User: The target is a DUF1795 domain-containing protein from Escherichia coli, and the binder is an antibody Fv with heavy (HC) and light (LC) chains. Where do they meet?

Target: MTVPNRHWNTVSISTDKTIDIRSEDNSVFISAFRLPAGRSADDSLEELKKMQRDNLKDQYNEETFQFHDCNAKHFTCKYQDVLINFDGQQKRTISVYLEDTPRAVGIIALMEPDTADKYRQQAMEIMLSAKNTVK

Starting design: VH: QVQLVQSGAEVKKPGASVKVSCKASGYISTNYFIHWVRQAPGQGLEWMGYIHFIHGFKKYNEKFRGKATMTSDTSASTAYMELSSLRSDDTAVYYCARGGLYSGPDTYWGQGTTVTVSS VL: DIVMTQSPSTLSASVGDRVTITCKASQDISEVLAWYQQKPGKAPKLLISDADELESGVPSRFSGSGSGTEFTLTISSLQPDDFATYFCQQGFSTPLTFGQGTKLEIK

The predicted pose of the binder on its target:
């Protein structure tokens, strides 16, 4: 991912295969992770949707929770951008899934609804700029 | 660095309840699930379920549905598991572990909480 | 539920030996398998994820292989620190399940 120096901080990358980024004011968190070998991005999307359905129940809506095609800088992709109201908390959640070899990549952003207008477009640009520096 | 510290050992009588805590320190990730795993004395590992630390979304192993209740308190950076209607066969070490939706527990495990159920 | 069966249940070996532990899944789990080491009174330690990916800080004498239904953990030259119980775990489908364990003892 390409991270602007201003207004964003890269958190220390752990050896557990995640990359974490946050805005300077800690209102937006972005995590990138590799999917398990043998799982496609489509399979992982369906599993995420199943978790959302099982937990959100009547708040879940197939049309508004559907994934859309997108173009990442280096990959074809699909994304979901939804407002989740669960267990007394409200978060804007943006999920991007990138087809890549040998593994697909998931990227998830969480942000407060009232800061979403300020950061949502910039967060999306960071997520869509992802590239895999293959070992 | 993530560190998971669990509450101390508990001795309970049959029929009681126990609530085990799992306090996380370090960075909070958007793909951050707490998995609960138990190990009865001299036995293997048994997955009980997961909870998404931030959202509170959860999945139970059906074997433990109704027995276990998982919750999270993001302001306290703590996940909880409550066991109800304890029986002697609930005697075990209960672990929390960080993990993901797609793979299960990973590198960061709590030290374990021993729950002993005896008359 | 996916049943994970490990063999052998107990393995006696000497320092320097090459040892192999096998894990079989009751259905195709692709490569979504982890190996853990557990010492008495301690939490499990992740050694290998995704069948063959060695975790950071784990000695290179450990390696994993397999796909589908059959997987192996290999220790190329056994060290004193390696005497422990080893578990495989499938992450492919909930409920997540572990093998019954393989106890590696000093001969």
């Amino acid at each position: 991912m390409t991270v602007p120096n201003r207004h964003w901080n890269t958190v220390s990358i752990s050896t557990d295969k995640t990359i974490d980024i946050r805005s300077e004011d800690n209102s937006v968190f972005i995590s990138a992770f590799r999917l398990p070998a043998g799982r496609s991005a489509d399979d992982s999307l369906e599993e995420l949707k199943k978790m959302q359905r099982d937990n959100l129940k009547d708040q879940y809506n197939e049309e508004t929770f559907q994934f859309h095609d997108c173009n990442a800088k280096h990959f074809t992709c699909k994304y979901q951008d939804v407002l989740i109201n669960f267990d007394g908390q409200q978060k804007r959640t943006i999920s991007v899934y990138l087809e890549d070899t040998p593994r697909a990549v998931g990227i998830i952003a969480l942000m407060e609804p009232d800061t979403a207008d300020k950061y949502r477009q910039q967060a999306m640009e960071i997520m869509l700029s992802a590239k895999n520096t293959v070992k | 660095q993530v560190q998971l510290v669990q509450s101390g050992a508990e001795v309970k009588k049959p029929g009681a309840s126990v609530k085990v805590s799992c306090k996380a320190s370090g960075y909070i990730s958007t793909n951050y699930f707490i998995h609960w795993v138990r190990q009865a004395p001299g036995q293997g590992l048994e997955w009980m379920g997961y909870i998404h630390f931030i959202h509170g979304f959860k999945k139970y192993n059906e074997k433990f549905r109704g027995k276990a209740t998982m919750t999270s308190d993001t302001s306290a950076s703590t996940a909880y598991m409550e066991l109800s209607s304890l029986r002697s066969d609930d005697t075990a070490v209960y672990y929390c572990a960080r993990g993901g939706l797609y793979s299960g527990p990973d590198t960061y495990w709590g030290q374990g909480t021993t729950v002993t159920v005896s008359s | 539920d996916i049943v994970m069966t490990q063999s052998p249940s107990t393995l006696s070996a000497s320092v320097g030996d090459r040892v192999t532990i096998t894990c079989k899944a009751s259905q195709d789990i692709s490569e979504v398998l982890a190996w853990y080491q557990q010492k008495p009174g301690k939490a499990p330690k992740l050694l290998i994820s995704d069948a063959d990916e060695l975790e950071s800080g784990v000695p290179s004498r450990f390696s994993g292989s397999g796909s589908g239904t059959e997987f192996t953990l290999t220790i190329s030259s056994l060290q004193p620190d390696d005497f422990a119980t080893y578990f495989c775990q499938q992450g492919f489908s909930t409920p997540l399940t572990f093998g019954q364990g393989t106890k590696l003892e000093i001969k």

Model: The site spans a target helix around M51, hydrophobic strand residues such as F29 and L110, and the loop from L35 to R39, with K17 and R103 adding positive charge. Every structure and binding outcome here is computed, not measured. Numbering is sequential along each chain, and the parent is the best design so far.

User: Does LC G91D improve predicted binding? This CDR-L3 glycine only grazes target R39.

Model: No, it is predicted to bind worse. The aspartate gains a backbone hydrogen bond to target R39, while LC D50 stops packing against target R103. These mixed changes don't clearly explain the decline.

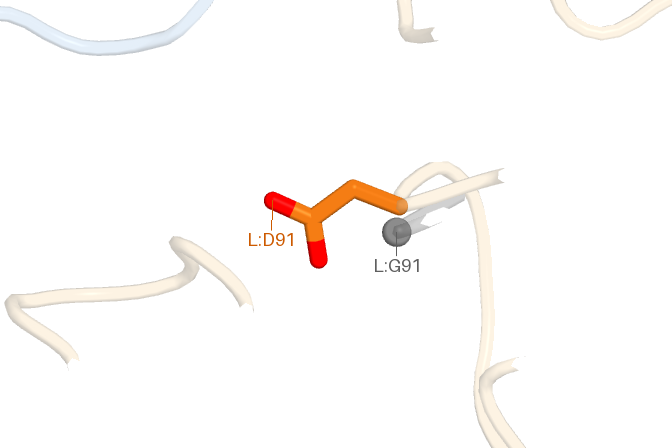
LC G91D, with the old side chain gray and the new orange; target residues, blue in other close-ups, are too distant to appear. Here and below, any dashes link polar atoms that lie close in one sampled model; a bond that most other predictions lack is treated as absent in the text.

User: HC G56 in CDR-H2 brushes target N55 and F86. True or false: HC G56V weakens modelled binding.

Model: True, it is predicted to be far weaker. The variant cannot be placed reliably on the target. The loop may need glycine's small size or unusual backbone angles.

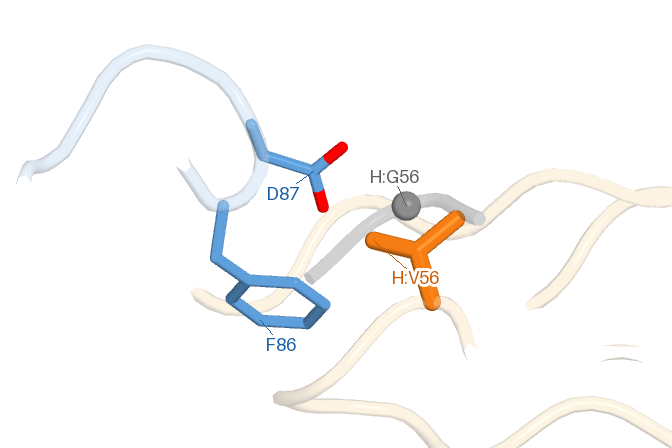
HC G56V beside target F86 and D87.

User: LC E53 forms salt bridges with target K17 and R103, and LC F92 makes a backbone hydrogen bond to target R39. Is LC E53F plus LC F92L predicted to be enhancing, neutral or detrimental?

Model: Strongly detrimental in the prediction. Neither new residue holds a consistent contact, and the binder shifts. Losing the charge pairing is a plausible cause, though neither mutation is tested alone.

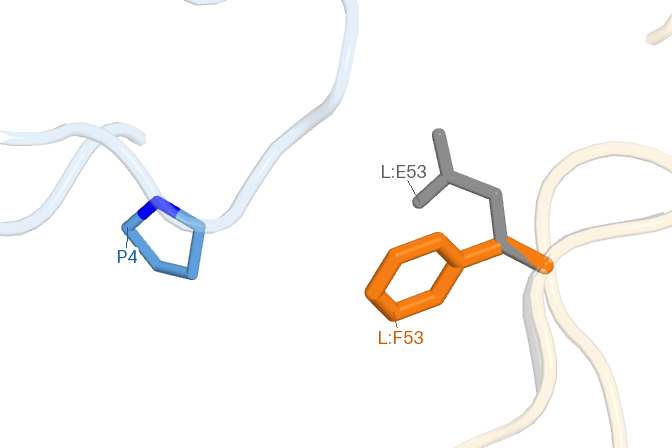
LC E53F near target P4, with the old binder overlaid on the new pose.

User: HC K58 makes a backbone hydrogen bond to target N55. With HC K58N, do we lose predicted affinity?

Model: Yes, predicted affinity falls sharply, and no dependable binding geometry emerges. Asparagine could make the same backbone bond, so that contact doesn't explain the loss.

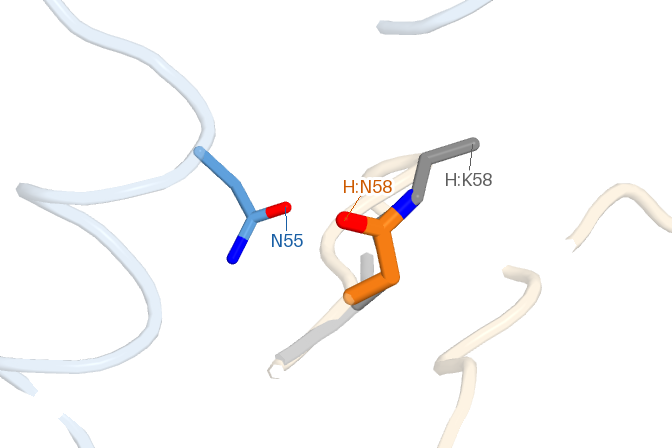
HC K58N near target N55, with the variant overlaid on the parent's pose.

User: Where does LC F92Y stand against the parent, whose phenylalanine has that backbone bond to target R39?

Model: Ahead in predicted binding, so it replaces the starting design as parent. The bond persists, HC H55 gains packing against target I84 and K91, and HC D106 no longer sits near the like-charged target D16. The benefit may therefore be indirect.

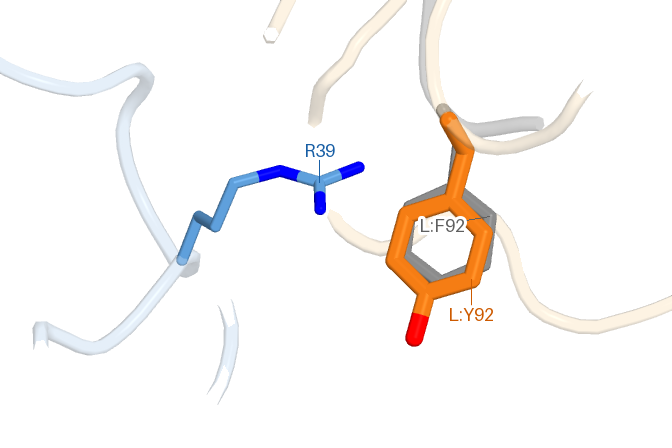
LC F92Y beside target R39.

User: In CDR-L1, LC E31 rests against target A37 and LC V32 against target P36. Does LC E31V with LC V32G improve computed binding?

Model: No, computed binding is worse. The new valine only skims target A37, and the glycine leaves target P36, just brushing R103. Losing hydrophobic cover over the proline may be the cost, but either mutation could contribute.

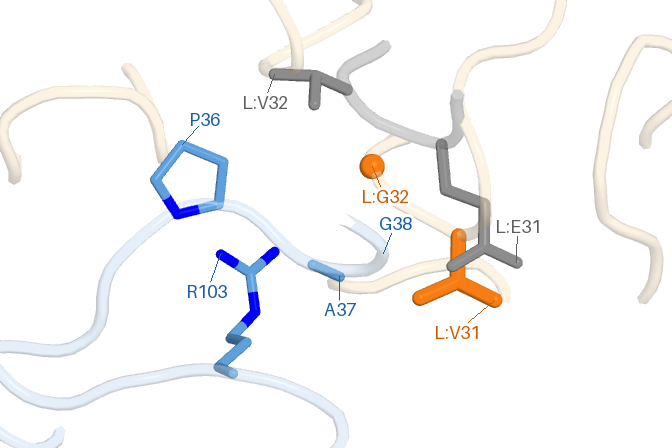
LC E31V and LC V32G with target P36, A37, G38 and R103.

User: HC Y27 lies against target V11, and HC G56 lightly touches target F86. True or false: HC Y27F with HC G56L weakens predicted binding.

Model: True, it is predicted to be much weaker, with no reliable placement. Both variants that replace this glycine fare badly, which points to it, although removing the tyrosine hydroxyl may also matter.

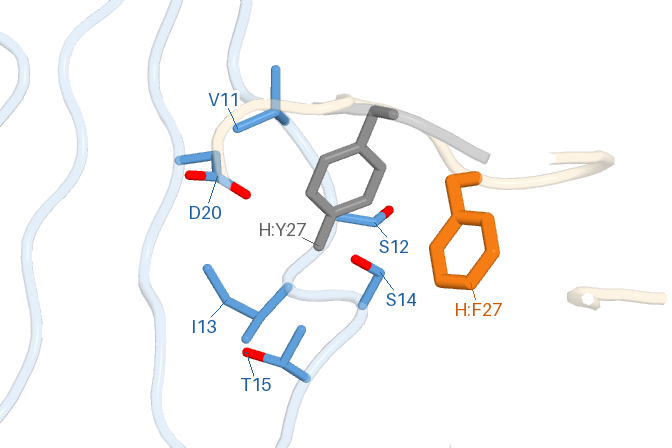
HC Y27F with target V11 through T15 and D20.

User: HC F33 packs against target M51. How would you classify the modelled effect of HC F33M?

Model: Detrimental to modelled affinity. Methionine scarcely reaches target M51, and HC L101 loses contact with target E47. A rigid aromatic ring probably fits against this helix better than a flexible chain.

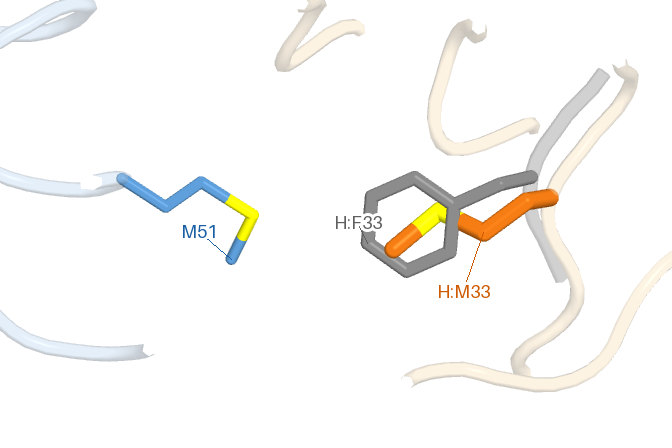
HC F33M beside target M51.

User: With HC F33L and HC H55Y together, do we lose expected affinity? The phenylalanine touches target M51, and the histidine target I84 and K91.

Model: Yes, expected affinity drops steeply. The tyrosine meets target K91 and L110 and hydrogen-bonds to T93, but the leucine has no stable contact, and HC L101 loses target E47 and L48. As with HC F33M, a loosened hold on the helix seems likely, though the tyrosine's share is unknown.

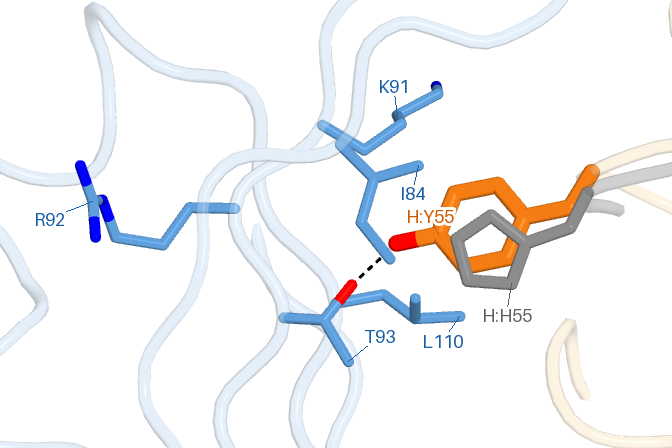
HC H55Y among target I84, K91, R92, T93 and L110.

User: HC Y102 in CDR-H3 contacts target F33, L35, P36, S44, E47 and Y97, hydrogen-bonding to Y97 and the S44 backbone. Where does HC Y102P stand?

Model: Far behind the parent in predicted binding. Proline keeps none of those contacts, and neighbouring HC L101 loses its packing on the helix. Proline lacks tyrosine's reach and hydroxyl, and may also distort the loop.

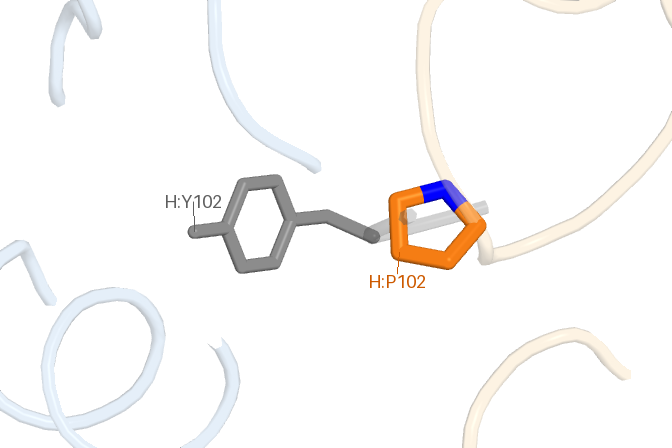
HC Y102P, with the old binder overlaid on the new pose and no target residue near enough to draw.

User: HC T30 in CDR-H1 touches target F29. Does HC T30A improve predicted binding?

Model: Yes, predicted binding goes up, and this variant becomes the parent. Alanine keeps target F29 and adds I108 and L110. A small nonpolar side chain probably settles more closely into this hydrophobic patch than threonine does.

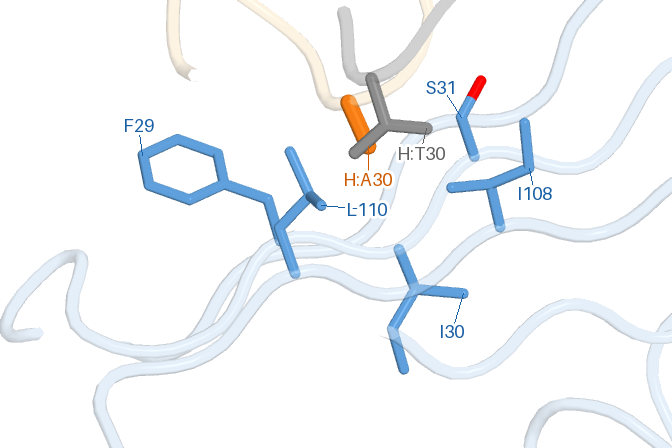
HC T30A with target F29, I30, S31, I108 and L110.

User: HC F57 nestles among target M51, Q52, N55, L56, I84 and F86. True or false: HC F57S weakens computed binding.

Model: True, computed binding becomes far weaker. Serine retains only target M51 and N55. It appears too small and polar to bridge the helix and strand as the ring does.

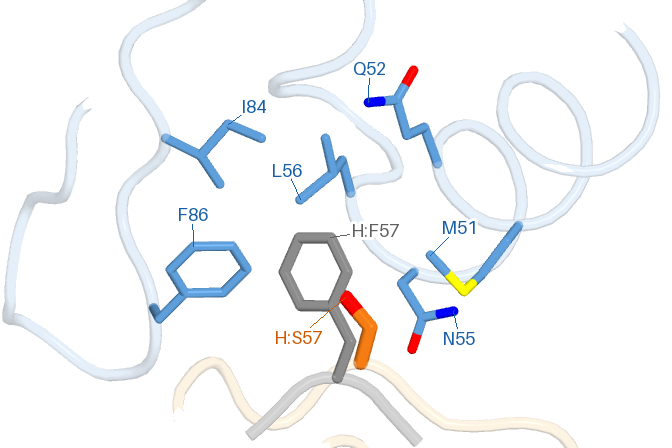
HC F57S with target M51, Q52, N55, L56, I84 and F86.

User: HC N31 contacts target F33. Is HC N31F enhancing, neutral or detrimental in the prediction?

Model: Neutral for predicted affinity, so the parent keeps asparagine. Phenylalanine holds target F33 and adds I108, but the extra packing brings no clear benefit.

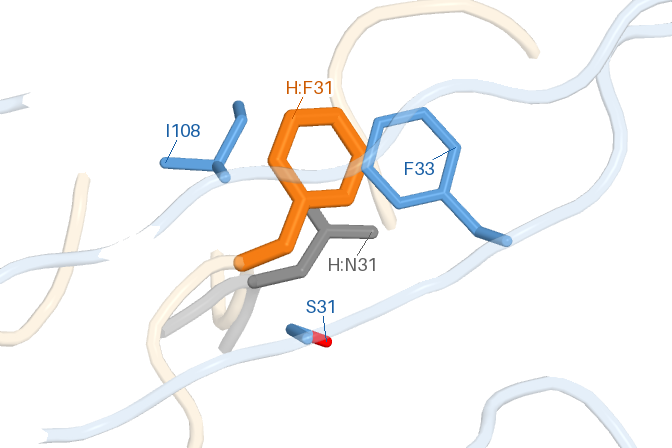
HC N31F beside target S31, F33 and I108.

User: HC H55 now touches target L110, while LC L96 has no consistent target contact. If we make HC H55L and LC L96Y, do we lose modelled affinity?

Model: No, modelled affinity rises, and both are carried forward. The leucine packs against target K91 and L110, plausibly suiting their aliphatic portions. The tyrosine makes no stable contact, yet LC S30, LC V32 and LC D50 gain contacts along target A37 to R39, perhaps through an indirect adjustment. Neither mutation can take sole credit.

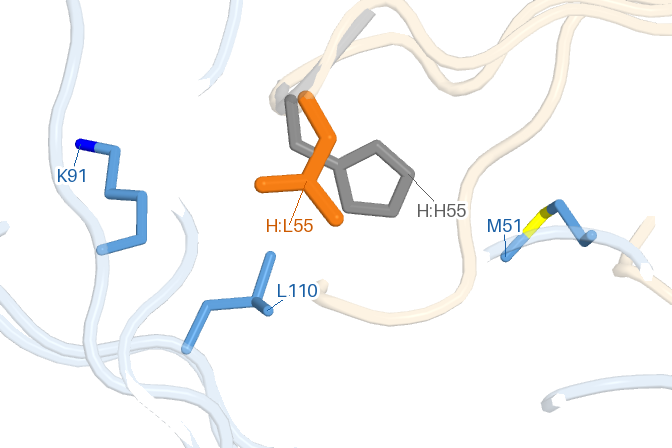
HC H55L with target M51, K91 and L110.

User: LC E31 still rests on target A37. Where does LC E31Y stand?

Model: Level with the parent in predicted binding, so glutamate stays. Tyrosine keeps the contact, while LC S30 loses its hydrogen bond to the target G38 backbone. A negative charge seems dispensable here.

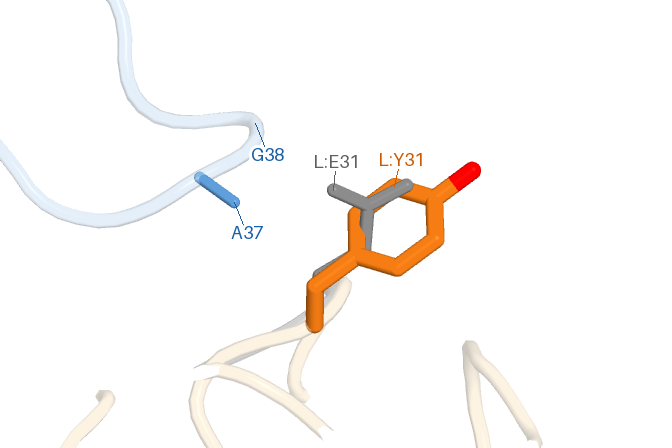
LC E31Y beside target A37 and G38.

User: Which design ranks best overall?

Model: The one combining HC T30A, HC H55L, LC F92Y and LC L96Y. It is predicted to bind far better than the start, with a confidently modelled interface.

Final design: VH: QVQLVQSGAEVKKPGASVKVSCKASGYISANYFIHWVRQAPGQGLEWMGYIHFILGFKKYNEKFRGKATMTSDTSASTAYMELSSLRSDDTAVYYCARGGLYSGPDTYWGQGTTVTVSS VL: DIVMTQSPSTLSASVGDRVTITCKASQDISEVLAWYQQKPGKAPKLLISDADELESGVPSRFSGSGSGTEFTLTISSLQPDDFATYFCQQGYSTPYTFGQGTKLEIK

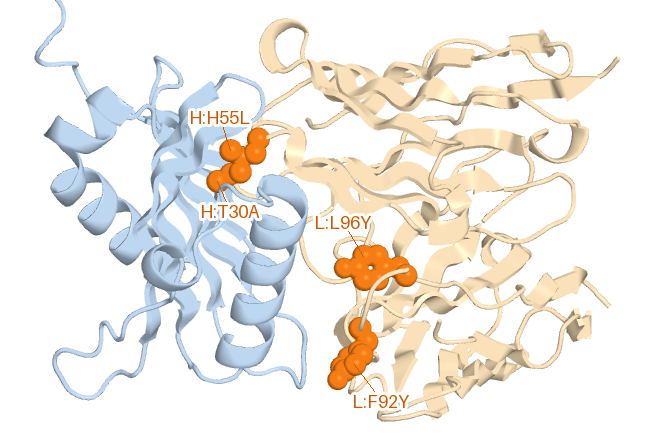
The final complex, with the target pale blue, the binder pale orange and the mutated side chains as orange spheres.

User: What does this target want from a binder?

Model: The predictions favor aromatic anchors along the target helix: HC F33, HC F57 and HC Y102, whose hydrogen bonds supplement its packing. Against the strands around target L110, they favor a small nonpolar residue, HC A30. Aliphatic HC L55 also does well there, at least alongside LC Y96.

At the target's P36 to R39 loop, they favor LC Y92 and probably hydrophobic LC V32, while acidic LC E53 likely complements target K17 and R103. HC N31 and LC E31 each accept an aromatic replacement without gain.

The predictions argue against enlarging HC G56, introducing HC K58N or LC G91D, and trading the anchors for nonaromatic side chains.